Nanobody edits against a DUF1667 domain-containing protein from Mycoplasmatota

Target sequence: MRYKQQMICINCPMGCQMEVVVEDGEIKSIENYSCQRGVEYAKKEITNPKRTITSILPVVGGDLSMVSVKTNADIPKDKISACMRVMKDLSVNAPIMIGDVIVKNICDTGIDIIATKKVEKKE

Starting nanobody: DVQLQASGGGSVQAGGSLRLSCVASQNINNFYLMGWYRQVPGSQRERVALIINENIQYAGSVEGRFTISRDNAKNSIYLQMNNLKPEDSAVYYCRAVYDEGYWGQGTQVTVSS

The site combined a helical face of the target (Lys79, Ala82, Arg85, Val86, Asp89), a strand (Ile102 to Lys104) and neighboring loop residues, including Leu90, Ser91, Asn105, Cys107 and Asp108. The nanobody's CDR1 and CDR3 lay against the helix, its CDR2 met the strand, and its Tyr37, Arg47 and Arg95 converged on the target's Asp89. Numbering is sequential along each chain and follows no antibody scheme. All structures and binding changes here came from a model's predictions, not from measurements.

1. The first mutant was Y32L+Y58D+D99Q. The binder's Tyr32 had hydrogen-bonded to the target's Lys79 and lain against Ala82, Cys107 and Asp108, Tyr58 had grazed Asn93, and Asp99 had made a backbone hydrogen bond to Arg85. It was predicted to bind worse. Leu32 reached only Ala82 and Val86, Asp58 bonded to Asn93 through its backbone, and the binder's Tyr98 took over the bond to Arg85. Losing tyrosine's reach and hydroxyl plausibly hurt, though no edit was isolated.

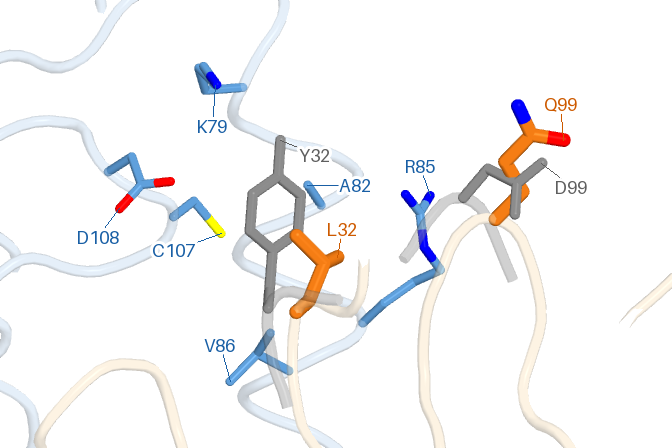
Y32L and D99Q near the target's Lys79, Ala82, Arg85 and Asp108, with old side chains gray, new ones orange and target residues blue. Only one of the repeated predictions is pictured each time, with dashes for its possible hydrogen bonds; some don't hold up in repeat predictions, and the text doesn't count them.

2. L50N replaced a CDR2 leucine that rested against the target's Asp89. The result was a predicted loss. Asn50 hydrogen-bonded to the Asp89 backbone, but the binder's Glu54 lost its bond to Asn105. The new polar contact apparently did not repay the loss of leucine's nonpolar bulk.

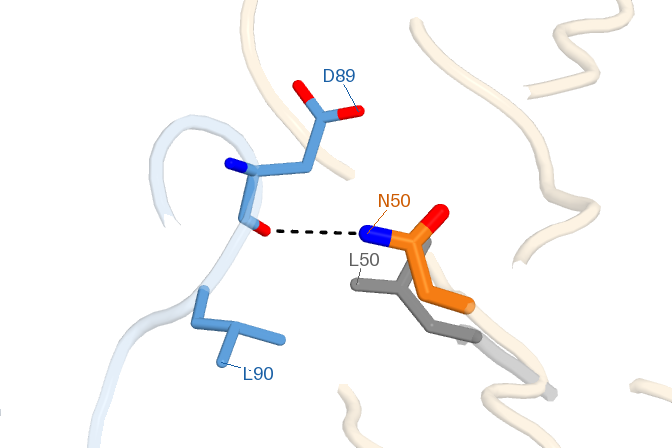
L50N beside the target's Asp89 and Leu90.

3. L50F+I52H+N55G changed Leu50, on the target's Asp89, along with Ile52, on Leu90, and Asn55, which touched Val103 and Lys104 and bonded to the latter's backbone. Predicted binding was far worse. The mutant could not be placed reliably, so crowding by the new rings was only a possible explanation.

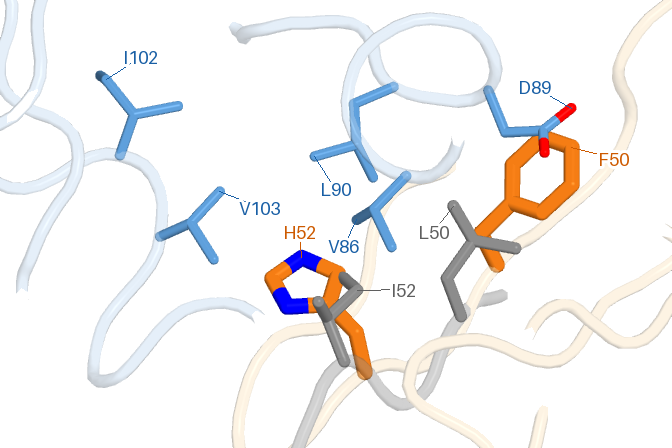
I52H and L50F near the target's Val86, Asp89, Leu90 and Val103.

4. N55S shortened the asparagine that lay along the target's Val103 and Lys104. Predicted binding was essentially unchanged. Ser55 gave up the packing but kept the hydrogen bond to the Lys104 backbone, suggesting that a small polar group sufficed.

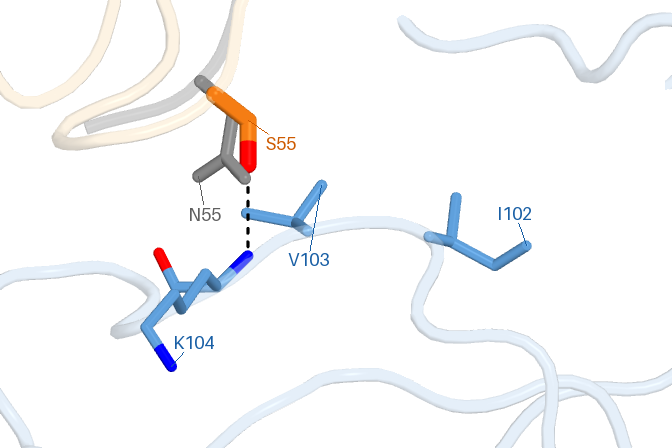
N55S beside the target's Ile102, Val103 and Lys104.

5. Y98L replaced a CDR3 tyrosine that only skimmed the target's Ala82 and Arg85. The prediction hardly moved. Leu98 was just as peripheral, so the aromatic ring itself seemed dispensable.

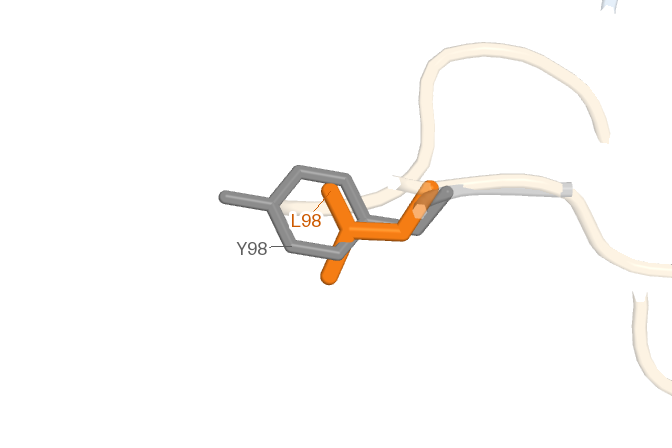
Y98L, with no target residue close enough to draw.

6. L50T put a short, branched, polar residue where leucine met the target's Asp89. This brought a large predicted loss, with no dependable binding geometry. Like asparagine, threonine offered less nonpolar surface, which may have been needed to support this face of the nanobody.

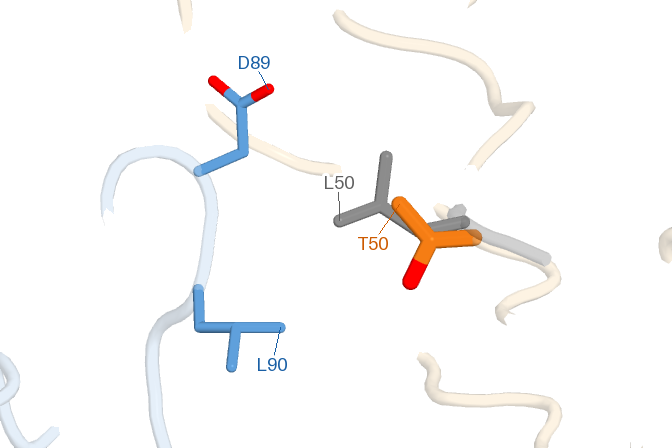
L50T beside the target's Asp89 and Leu90.

7. G101E added an acidic side chain to a CDR3 position that had grazed the target's Arg85. The mutant was predicted to bind worse. Glu101 formed a salt bridge with Lys88, but the binder's Leu33 and Leu50 came off Asp89 and Glu54 lost its bond to Asn105. The exposed ion pair, and new contacts elsewhere, apparently did not offset that rearrangement.

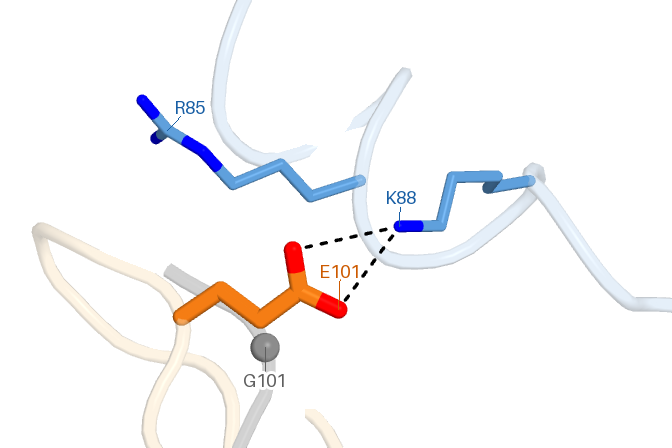
G101E near the target's Arg85 and Lys88.

8. N53G removed a CDR2 side chain that hydrogen-bonded to the target's Asp108 and the Asn105 backbone. It gave a predicted gain and became the working design. Gly53 made no persistent contact, and Glu54's bond to Asn105 also disappeared, so the contacts did not explain the gain. Glycine may have relieved crowding or allowed a more comfortable turn.

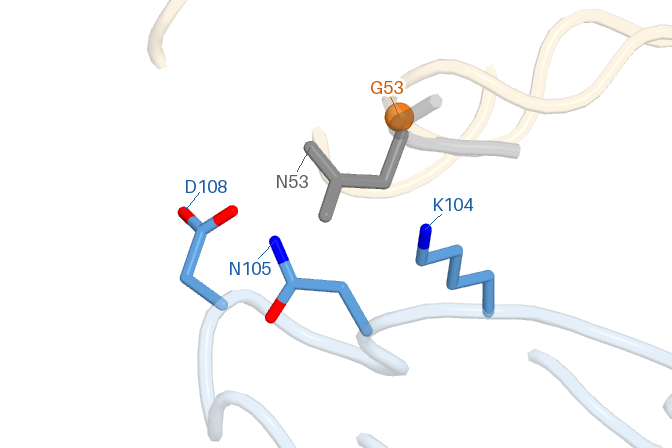
N53G near the target's Lys104, Asn105 and Asp108.

9. I52V+R95I+E100V altered Ile52, against the target's Leu90, together with Arg95, salt-bridged to Asp89, and Glu100, at the fringe of Arg85. It was predicted to bind far worse than the working design and had no reliable placement. Removing Asp89's charge partner was the likeliest cause, although the edits came together.

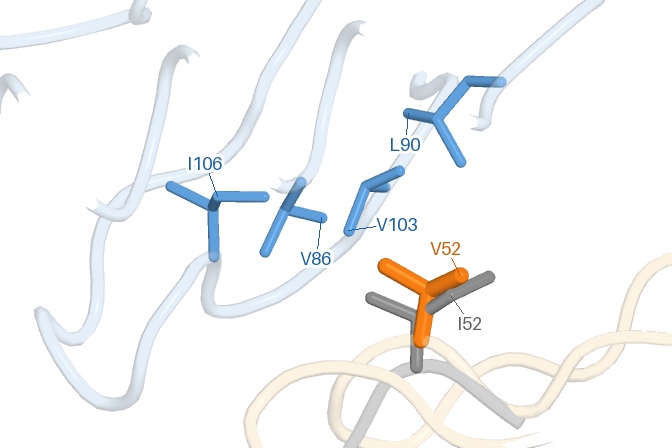
I52V near the target's Val86, Leu90 and Val103, with the mutant overlaid on the earlier design's pose.

10. I52V alone trimmed a methyl group from the isoleucine on the target's Leu90. Predicted binding stayed about level, and the edit was not kept. Val52 touched both Leu90 and Val103, so either aliphatic residue seemed to suit this nonpolar patch. That pointed to R95I, E100V or the combination for the previous loss.

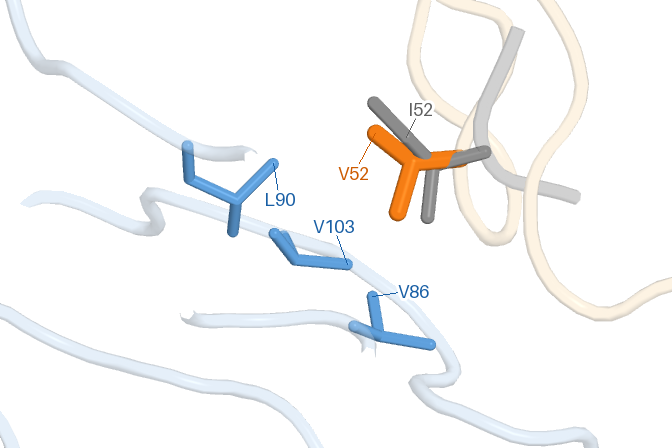
I52V against the target's Val86, Leu90 and Val103.

11. Q57M+R95T+G101E changed Gln57, then hydrogen-bonded to the target's Ile102 backbone, plus the salt-bridging Arg95 and the peripheral Gly101. A large predicted loss followed, with no credible docking arrangement. Arg95 was again suspect, but methionine also gave up glutamine's polar amide, and G101E had already been unfavorable alone.

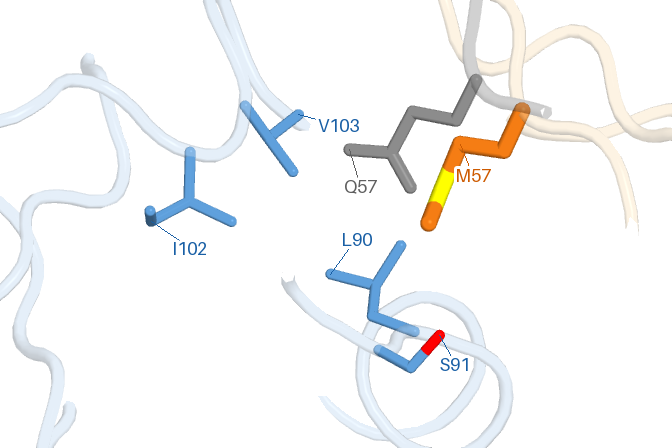
Q57M near the target's Leu90, Ser91, Ile102 and Val103.

12. In I52V+Y58R+V97I, the outgoing Ile52 had contacted the target's Leu90, Tyr58 had skimmed Asn93, and Val97 had leaned on Arg85. This mutant was predicted to bind better, and all three edits entered the working design. Val52 spanned Leu90 and Val103, Ile97 reached Val86 as well as Arg85, and Arg58 stayed marginal. The binder's Glu54 settled against Lys104 and Asn105, forming a backbone-to-backbone hydrogen bond with Lys104. Fuller nonpolar packing and strand pairing may both have helped, but no single edit could be credited.

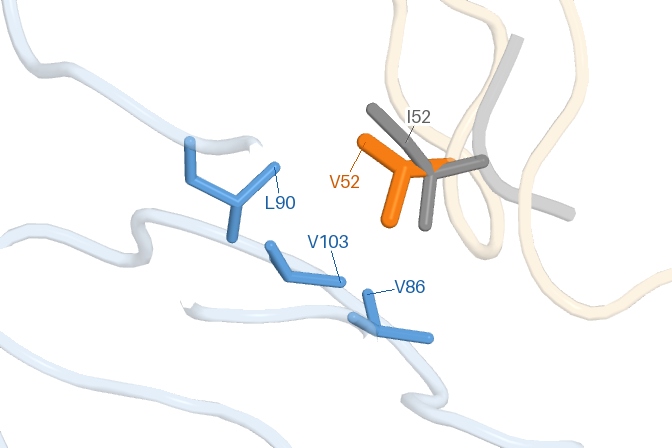
I52V beside the target's Val86, Leu90 and Val103.

13. V52T+D99M+E100I replaced Val52, on the target's Leu90 and Val103, and the CDR3 acids near Arg85, where Asp99 bonded through its backbone and Glu100 made glancing contact. Predicted binding fell sharply, leaving no trustworthy pose. A hydroxyl in the nonpolar patch, or less negative charge beside the arginine, could have been responsible.

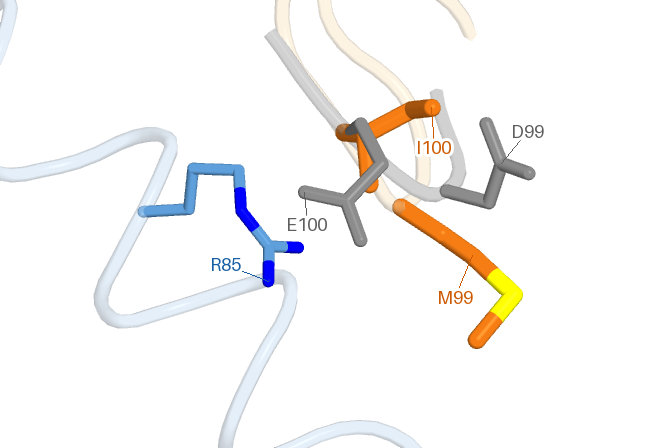
D99M and E100I near the target's Arg85, with the mutant overlaid on the earlier design's pose.

14. Y98G removed the tyrosine side chain at the edge of the target's Arg85. The outcome was a predicted loss. Gly98 still grazed Ala82 and Arg85, so the contacts offered no explanation. Since leucine had been tolerated, added loop flexibility was a possible cost in this background.

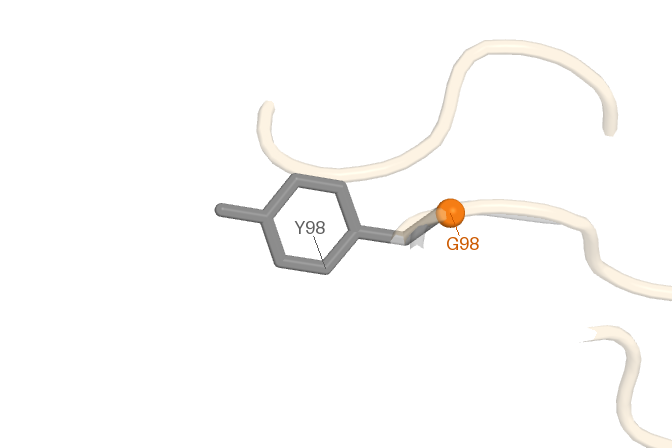
Y98G, with no target residue within drawing range.

15. N55S was tried on the current working design, where Asn55 touched the target's Val103 and bonded to the Lys104 backbone. It was predicted to bind better and was carried forward. Ser55 kept that bond, and the binder's Tyr37 gained one to the Asp89 backbone. The edit had been neutral earlier, so the smaller residue perhaps paid off only once the surrounding CDR2 had changed.

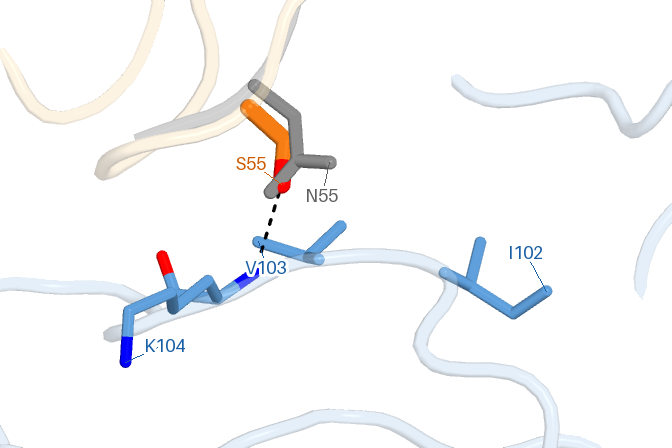
N55S along the target's Ile102, Val103 and Lys104.

16. G53Q introduced an amide side chain where glycine lay lightly against the target's Lys104 and Asn105. The mutant was predicted to bind far worse. Gln53 recreated the original asparagine's bonds to Asn105 and Asp108, but Glu54 lost its pairing with Lys104 and Tyr37 its bond to the Asp89 backbone. A side chain here probably kept CDR2 from seating well against the strand.

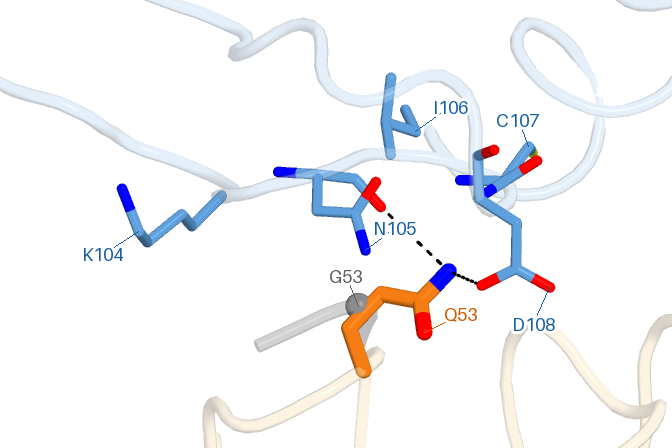
G53Q near the target's Lys104, Asn105 and Asp108.

17. N30R+Y98G+G101A changed Asn30, which had no lasting target contact, and Tyr98 and Gly101, both on the margin of the target's Arg85. There was no appreciable predicted change. Arg30 stayed free, Ala101 remained peripheral, and Gly98 bonded to Arg85 through its backbone. The binder's Ile97 replaced Leu33 in touching Asp89, apparently an even exchange.

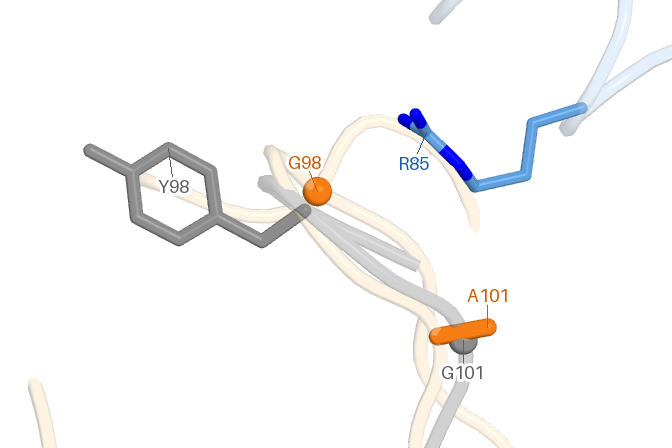
Y98G and G101A near the target's Arg85.

18. Y98G was made alone, again removing the tyrosine that skirted the target's Arg85. Predicted binding was about the same, and the working design stood. The Gly98 backbone bond and the exchange of Leu33 for Ile97 at Asp89 both recurred. That bond, absent in mutant 14, may have offset the glycine's cost now that Ser55 was present.

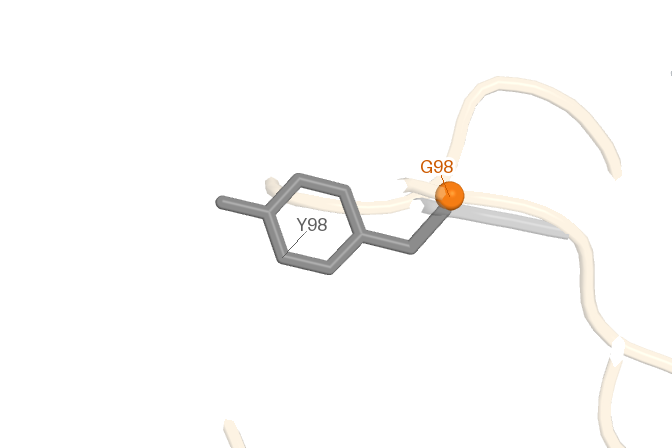
Y98G, with no target residue near enough to appear.

The best design overall was mutant 15, carrying I52V+N53G+N55S+Y58R+V97I. It had a confidently modelled interface and was predicted to bind far better than the starting nanobody.

Final nanobody: DVQLQASGGGSVQAGGSLRLSCVASQNINNFYLMGWYRQVPGSQRERVALIVGESIQRAGSVEGRFTISRDNAKNSIYLQMNNLKPEDSAVYYCRAIYDEGYWGQGTQVTVSS

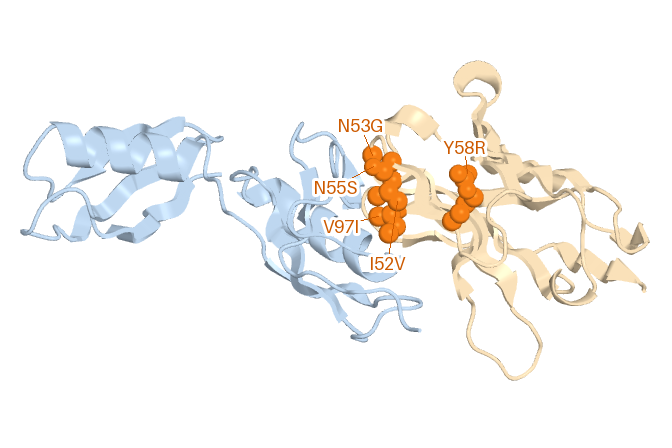
The final complex, with the target pale blue, the binder pale orange and side chains that differ from the start as orange spheres.

The predictions favored a binder that surrounded the target's Asp89 with a positive charge (Arg95) and a hydrogen-bond donor (Tyr37), with Arg47 bonding to nearby Ser91. Nonpolar side chains covered the adjacent surface: Leu33 and Ile97 on Val86, valine or isoleucine at binder position 52 on Leu90, and Tyr32 across Ala82, Cys107 and Asp108. Along the target's strand, they favored a compact CDR2, with glycine at 53 and serine at 55, and Glu54 paired with the Lys104 backbone. The binder's Gln57, Arg58 and Asp99 added hydrogen bonds to Ser91, Asn93 and Arg85, each involving a backbone group.

The predictions argued against polar replacements for the binder's Leu50, amide side chains at 53 and glutamate at 101, and, less directly, against losing Arg95 or Tyr32. An extra hydrogen bond or salt bridge was not worth having in these models when it came at the expense of the surrounding fit.